The target is a TniQ family protein from Arcobacteraceae.

Target sequence: MISHVSRFIDLNNRKFIIRPKPEDDELLSSWLVRVARAHLTHTTSFTNMHFKEYKANIIWQRDLDIWCPDSLIKRLSFKSGYSENIIFNMTLRSLEGIIADKITGKTNTPNIRALGNYCHIKTKGGLMYCPECLKEDKIAYFRKIWRLEKHSVCYKHNINLLDRCSNCLTPLTISKSYEEKSFVYCYKCGEKIIS

Starting nanobody, numbered sequentially along the chain: QVQLVETGGGLVQAGGSLRLSCATSGFTIGLFSFGWYRQAPGKERELVASIRLNGRTDYADSVKGRFTISRDNAKNTISLEMNSLKPDDTAVYYCNIEDGGGRTPTNWGQGTQVTVSS

Co-folded model of the target and the binder:
């Protein structure tokens, strides 16, 4: 219902109807996907409808967790009702001074895995996950620490982080979904990534 | 390889002060939220203070105004300053990582004993 109604209503100046709570250690991309899924809308369609000042799909064509400009942070704060500081703290730029001196998104940042412009099946993905964390989570979400090169082992479960679906070997792409399923299902083959 | 070691406990008179320390190895504390917990004899473990990634702190009602949680990223430590101690504060104190998953931590260190005499 919401997706059909959004075609006839200008959502650009409207707040989100459903406002999932961001987790303290959550990636911005993870939270925004959860917002879109809470509205039963594909991620890129959702952001295209709410952020018409951006060219279609541009938000997801860059590394959102680094790139997110201050203007988008302000817009997300308005849309969600969470403070700009809460939104900023979901970005990897909030880790400046902790994992690197400068995190601008204009140059490679040591210790942050690059997402890559074109994923190759044989190369490692830049977003990783712990299947046991996702299984245990009350509501599954992706952590900022899972983007960091120096953190390749889950701090809670002492298992190697994974970068892809174990069934079809497709690397993760957080903004894509298998039909209307959550991001704990592989977007390509539909199998659960949480064992 | 992740280790949490609590120190700084001891015997103290009521009204006294202690400073607990949580040393971490194998990771950078600036990447996590942390909590101090305590467990008194015959009682369940309870969260007494937390410090989030953004620096926000929260306290149990029983310790507000008396306890202060802090972190020192340069020393890779989490601290709990305990003032105006009461006999009811007697417990084993533990630190642990908190995340947004809503789960109680399952991997605990040995803790540090705090005993407050009247």
């Amino acid at each position: 219902m919401i997706s059909h109604v959004s075609r006839f209503i200008d959502l650009n100046n409207r707040k989100f109807i459903i406002r999932p709570k961001p987790e303290d250690d959550e990636l911005l991309s993870s939270w925004l996907v959860r917002v879109a899924r809470a509205h039963l809308t594909h991620t890129t369609s959702f952001t295209n409808m709410h952020f018409k000042e951006y060219k279609a799909n541009i938000i997801w064509q860059r590394d959102l967790d680094i790139w997110c400009p201050d203007s988008l942070i302000k817009r997300l704060s308005f849309k969600s009702g969470y403070s700009e500081n809460i939104i900023f703290n979901m970005t990897l730029r909030s880790l400046e001074g902790i994992i690197a001196d400068k995190i601008t998104g204009k140059t490679n940042t040591p210790n942050i895995r690059a997402l890559g412009n074109y994923c190759h099946i044989k190369t490692k993905g830049g977003l990783m996950y712990c299947p046991e964390c996702l299984k245990e989570d009350k509501i599954a979400y992706f952590r900022k620490i899972w983007r960091l090169e120096k953190h390749s082992v889950c701090y809670k479960h002492n298992i190697n982080l994974l970068d892809r679906c174990s069934n079809c070997l497709t690397p993760l792409t957080i903004s894509k979904s298998y039909e209307e399923k959550s991001f704990v299902y592989c977007y390509k083959c539909g199998e659960k990534i949480i064992s | 390889q992740v280790q949490l070691v609590e120190t700084g406990g001891g015997l103290v008179q009521a009204g006294g002060s202690l400073r607990l320390s949580c040393a971490t190895s194998g990771f950078t504390i600036g990447l996590f939220s942390f909590g101090w917990y305590r467990q008194a004899p015959g009682k369940e473990r309870e969260l007494v203070a937390s410090i989030r990634l953004n620096g926000r702190t929260d306290y149990a009602d029983s310790v507000k105004g008396r306890f202060t949680i802090s972190r020192d990223n340069a020393k890779n430590t989490i601290s709990l300053e305990m003032n105006s101690l009461k006999p009811d504060d007697t417990a084993v104190y533990y630190c642990n990582i908190e995340d947004g998953g809503g789960r109680t931590p399952t991997n605990w260190g040995q803790g540090t004993q705090v005993t407050v005499s009247s």

All structures and effects described here come from computational prediction, and none has been confirmed by experiment.

The first candidate is L31N/S33L/R103Y. In the binder's CDR1, L31 lies among target L95, I98, I145, L148 and H151, and S33 hydrogen-bonds to target D24. In CDR3, R103 bonds to the backbone of target E136. The predicted interaction loses strength against the starting design, which remains the incumbent, the best design so far. The variant has no reliable docked position. Plausibly, asparagine is too polar for the hydrophobic patch, while leucine cannot replace serine's hydrogen bond.

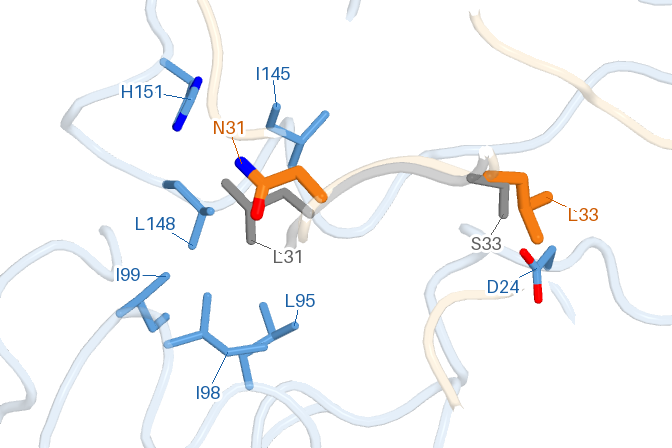
L31N and S33L overlaid on the earlier pose near target D24, L95, I98 and I145, with old side chains gray, new ones orange and target residues blue. Dashes in these pictures mark polar contacts in a single prediction; the text goes by what most predictions agree on, which may be fewer bonds.

Next comes F27M/D99S/R103D. Binder F27, in CDR1, makes no lasting contact, whereas D99, in CDR3, forms salt bridges with target R143 and K156, and R103 rests against target E136. These changes make predicted binding weaker, and the model cannot place the binder with confidence. Serine cannot form the salt bridges, and aspartate at 103 would face another acid. Either could be responsible.

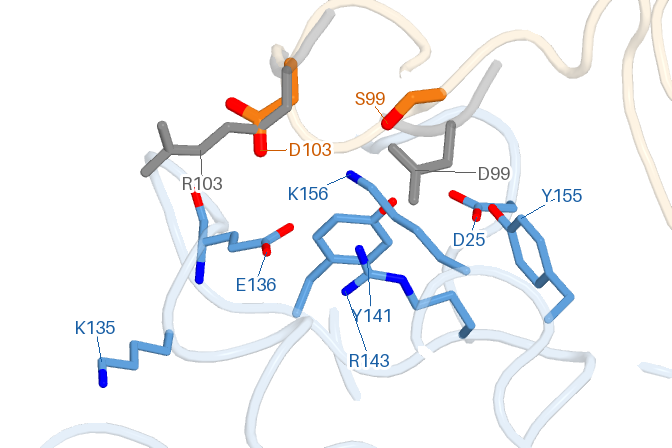
R103D and D99S near target E136, R143 and K156.

L53S/G100V alters two residues that hydrogen-bond through their backbones: binder L53, in CDR2, to target D24, and G100, in CDR3, to target Y141. L53 also leans against target D24 and D25. Compared with the incumbent, the variant shows a predicted loss of affinity, and its placement is uncertain. Serine offers less contact surface, and branched valine may not tolerate a backbone shape open to glycine.

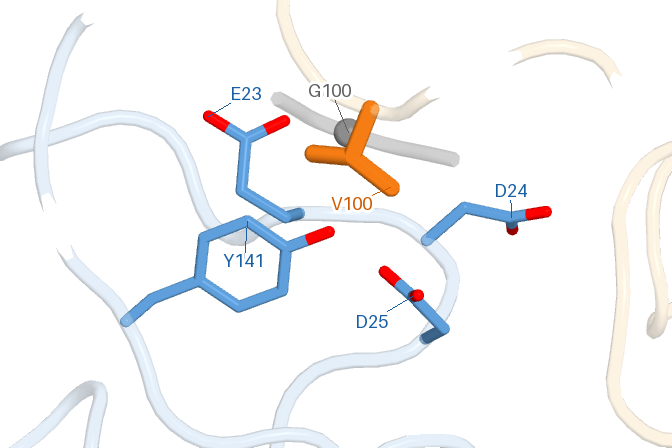
G100V overlaid on the earlier pose near target D24, D25 and Y141.

In F32V/G101N, the binder gives up a CDR1 ring lying against target I145 and Y155, and a CDR3 glycine whose backbone bonds to target K138 and Y141. This binder should bind less avidly than the incumbent. No dependable pose emerges. Valine probably covers the two hydrophobic partners poorly, though the asparagine may also contribute.

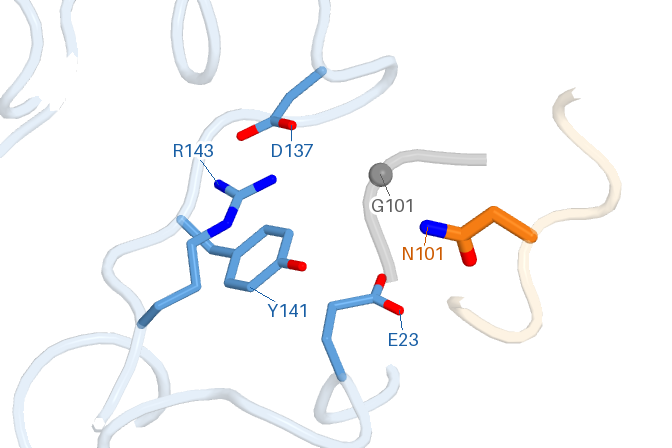
G101N overlaid on the earlier pose near target E23, D137 and Y141.

G100N/R103N removes the glycine bonded to target Y141 and the arginine beside target E136. Relative to the incumbent, it makes the nanobody a poorer predicted binder, with no well-defined docking. Asparagine lacks both the flexibility of glycine and the reach and charge of arginine.

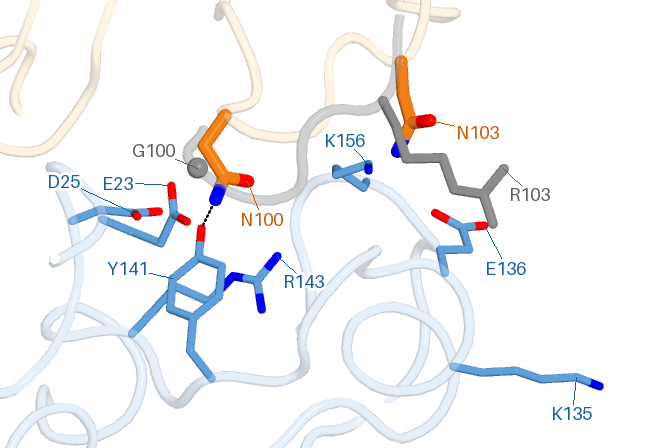
R103N and G100N near target E23, E136 and Y141.

G100Q/G101L replaces both CDR3 glycines that bond to the target around K138 and Y141. The modelled interaction loses strength against the incumbent, and the binding geometry is unresolved. Two added side chains may crowd a loop that approaches the target with its main chain.

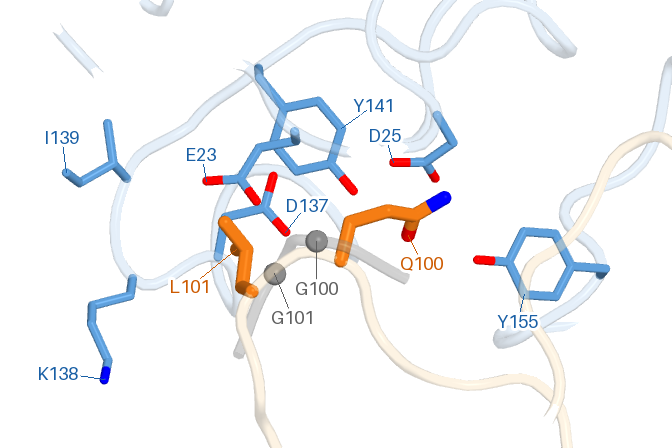
G100Q and G101L overlaid on the earlier pose near target E23, K138 and Y141.

L31F/G101R enlarges the binder residue in the hydrophobic patch around target I145, along with the glycine bonded to target K138 and Y141. The pair makes predicted binding weaker and leaves the pose in doubt. The ring may be too bulky for the patch, or arginine may sit badly near the target's lysine.

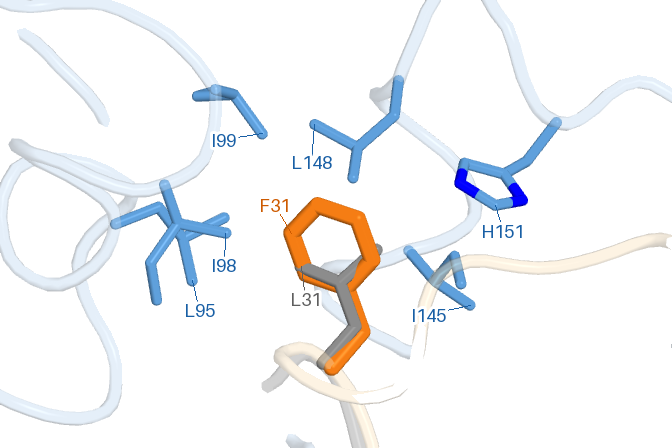
L31F near target L95, I98, I145 and L148.

L31G/F32W changes neighboring binder residues that share target I145, with F32 also reaching target Y155. The candidate shows a computed loss of affinity compared with the incumbent, and no trustworthy complex is obtained. Glycine leaves no side chain for the patch, and a larger ring next door apparently cannot compensate.

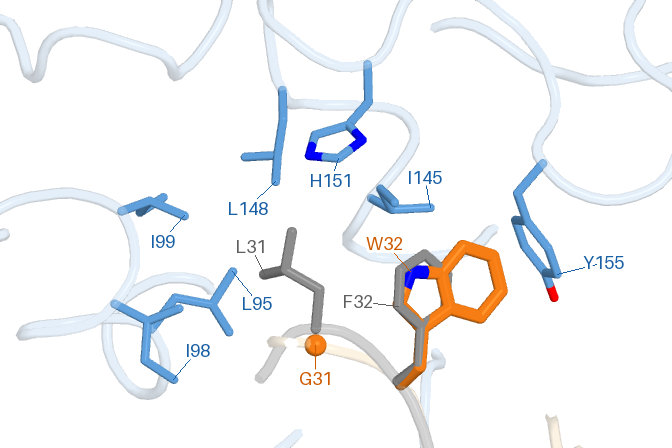
L31G and F32W overlaid on the earlier pose near target I145, L148 and Y155.

F27L/L53I pairs a binder position that has no stable contact with the leucine lying against target D24 and D25. This binder should bind more avidly than the incumbent, and it takes over that role. Binder I53 keeps the same contacts, including the backbone bond, L27 stays unengaged, and L31 now also meets target I99. The changes may settle the loops more favorably, but the contacts do not show which one matters.

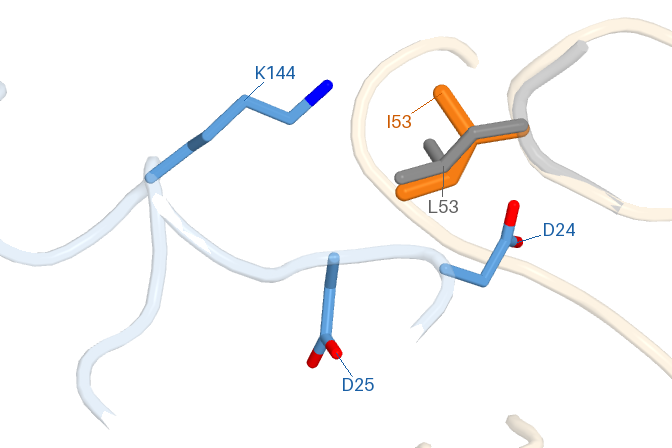
L53I near target D24, D25 and K144.

Built on this new incumbent, D99V/R103D alters two charged binder residues. D99 pairs with target R143 and K156, although it lies near the acidic D25 and D137, and R103 now forms a salt bridge with target E136. The changes make the nanobody a far poorer predicted binder, without a credible pose. Losing the salt bridges likely outweighs any relief from repulsion. Both replacements of D99 have come with R103D, however, so their effects cannot be separated.

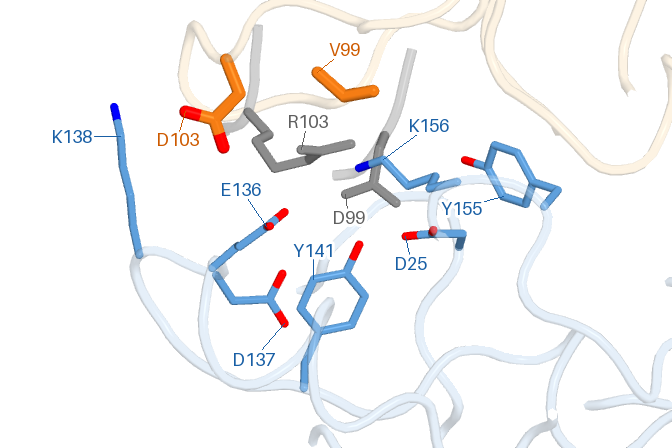
D99V and R103D overlaid on the earlier pose near target D25, E136 and K156.

I53V/N54G trims the binder's CDR2, where I53 contacts target D24 and D25, and N54 grazes target D24, N85 and N89. The predicted interaction keeps roughly the strength of the incumbent, which stays in place. Binder V53 only brushes target D24 and K144, without the backbone bond, and G54 skims target N89. This edge of the interface seems to tolerate smaller residues.

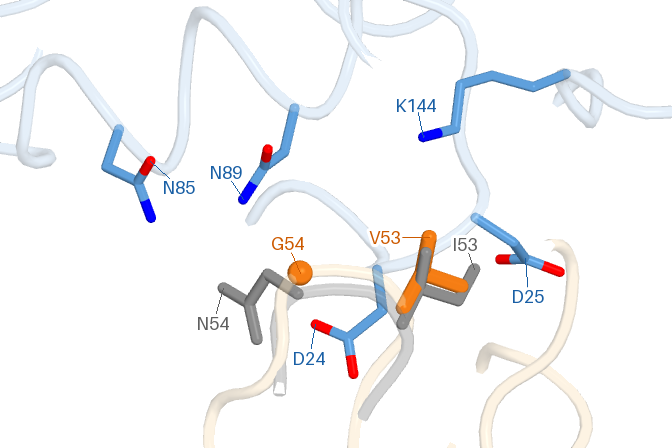
I53V and N54G near target D24, D25 and N89.

T28F/I53V/E98R shortens the same isoleucine beside target D24 and D25. It also replaces binder T28, which lightly touches target I98, and binder E98, which has no persistent partner. The combination makes predicted binding weaker. Binder F28 settles against target I98, but L31 loses target I98 and I99. Binder V53 retains only target D24, R52 loses its close contact with that aspartate, and R98 finds no partner. The new ring may displace L31, trading one contact for others.

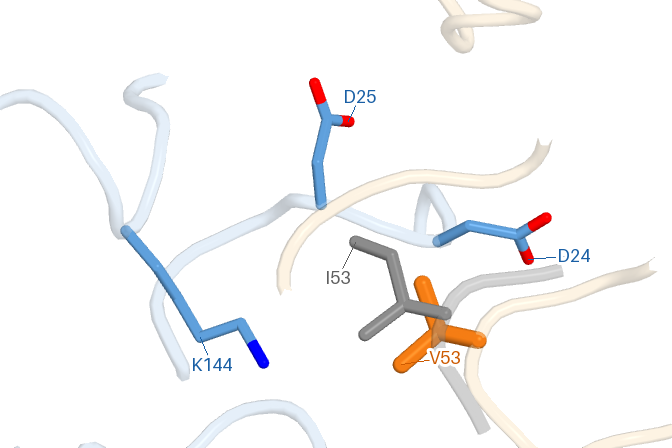
I53V near target D24, D25 and K144.

I29V/I53V/G101Q changes binder I29, which has no regular target contact, I53 beside target D24 and D25, and G101, bonded to target K138 and Y141. The candidate shows essentially no change in predicted affinity, and the incumbent is retained. Binder Q101 hydrogen-bonds to target E23 and the backbone of K138 and I139, and lies against D137 and Y141. Binder R52 gains a salt bridge to target D24. However, V53 loosens, S33 and G100 lose hydrogen bonds, and D99 loses target R143. Gains and losses appear to cancel.

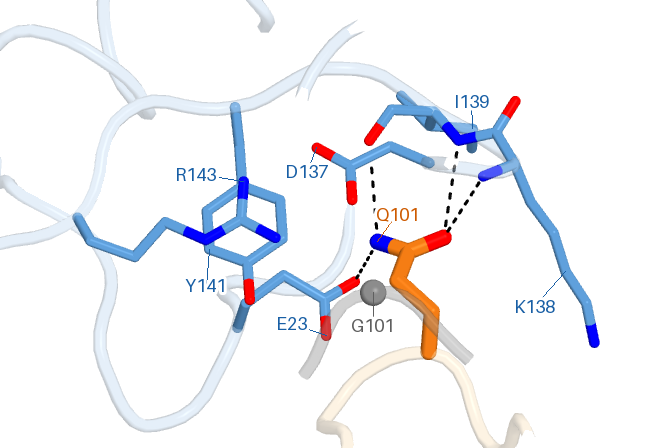
G101Q near target E23, D137, K138, I139 and Y141.

F32M/S33K/R103W replaces the binder's ring against target I145 and Y155, its serine bonded to target D24, and its arginine paired with target E136. This binder should bind far less avidly than the incumbent, and the model settles on no clear arrangement. Lysine could in principle pair with the aspartate but may be too long here, while the other changes sacrifice a flat aromatic surface and a salt bridge.

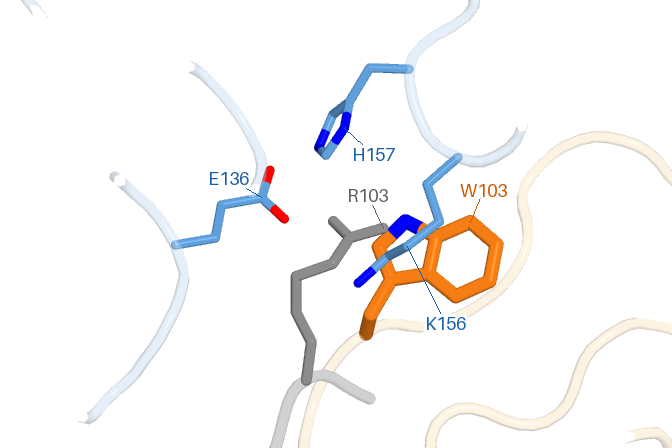
R103W near target E136, K156 and H157.

I29V/E98I/G101Q combines two binder positions that lack lasting contacts with the glycine bonded to target K138 and Y141. It makes the nanobody a better predicted binder and becomes the incumbent. Binder Q101 again bonds to target E23 and the backbone of K138 and I139, while V29 and I98 of the binder remain unengaged. Binder L31 gains contact with target I145, although S33 and I53 lose their bonds to target D24. Since I29V/I53V/G101Q was neutral, the advantage presumably comes from keeping I53, from an indirect effect of E98I, or from both.

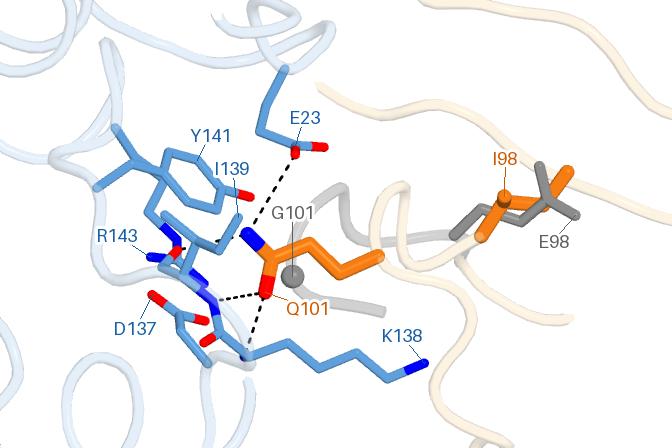
G101Q and E98I, with target E23, D137, K138 and Y141.

In this background, L31Y/R52S/G100D alters the binder's leucine amid target L95, I98, I99, I145 and L148, along with R52 and G100, which now only brush target D24 and E23, respectively. The modelled interaction loses a great deal of strength against the incumbent, and the docking becomes unreliable. Tyrosine may overfill the patch, and the changes remove a positive charge and add a negative one beside an acidic target loop.

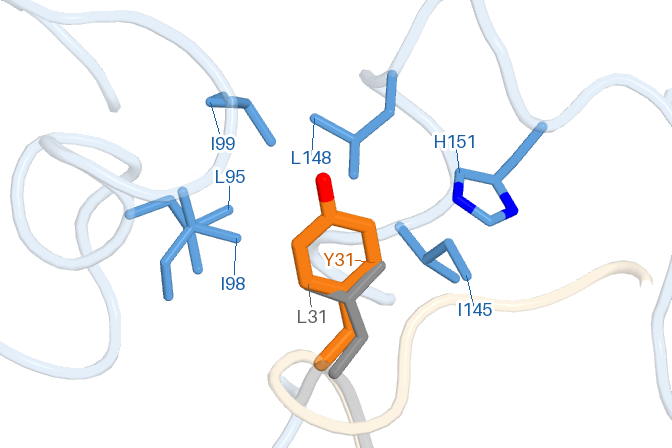
L31Y near target L95, I98, I99 and I145.

L27S/L31V shrinks two CDR1 leucines of the binder, the first without a consistent partner and the second in the hydrophobic patch around target I98 and I145. The pair makes predicted binding much stronger and is carried forward. Binder S27 lies against target H151 and hydrogen-bonds to it, while V31 touches the patch only lightly. Binder S33 regains its bond to target D24, and R52 and N54 close up against target D24 and N89, although R103 loses its salt bridges. Smaller side chains may let the binder seat more favorably, but neither change is tested alone.

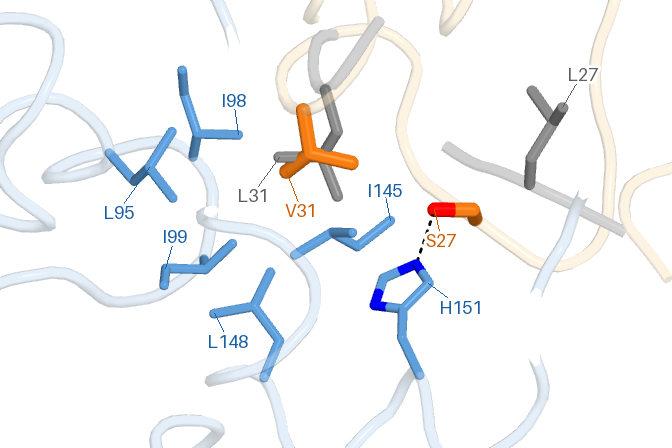
L31V and L27S, with target I98, I145, L148 and H151.

This candidate is the best overall and is predicted to bind far more strongly than the starting design, with a confidently modelled interface. It carries F27S/I29V/L31V/L53I/E98I/G101Q.

Final sequence: QVQLVETGGGLVQAGGSLRLSCATSGSTVGVFSFGWYRQAPGKERELVASIRINGRTDYADSVKGRFTISRDNAKNTISLEMNSLKPDDTAVYYCNIIDGQGRTPTNWGQGTQVTVSS

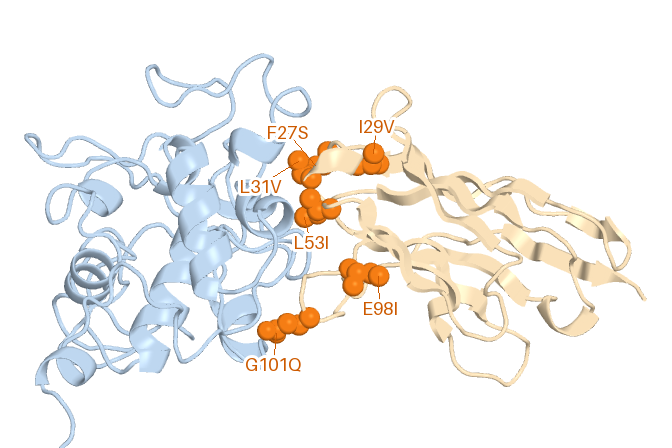
The final complex, with the target pale blue, the binder pale orange and side chains that differ from the start as orange spheres.

For this target, the predictions favor a CDR1 with serine at 27 for target H151, a modest aliphatic residue at 31, phenylalanine at 32 against target I145 and Y155, and serine at 33 for target D24. In CDR2, they favor arginine at 52 and isoleucine at 53 beside target D24 and D25. In CDR3, they favor aspartate at 99 for target R143 and K156, glycine at 100, glutamine at 101 reaching target E23 and the backbone of K138 and I139, and arginine at 103 beside target E136. Binder I97 and P105 add contact with target Y155.

The predictions disfavor aromatic residues, asparagine or glycine at binder position 31, larger residues at 33, any tested side chain at 100, and the tested replacements of F32, D99 and R103. Because every candidate carries several changes, these preferences are inferences from combinations.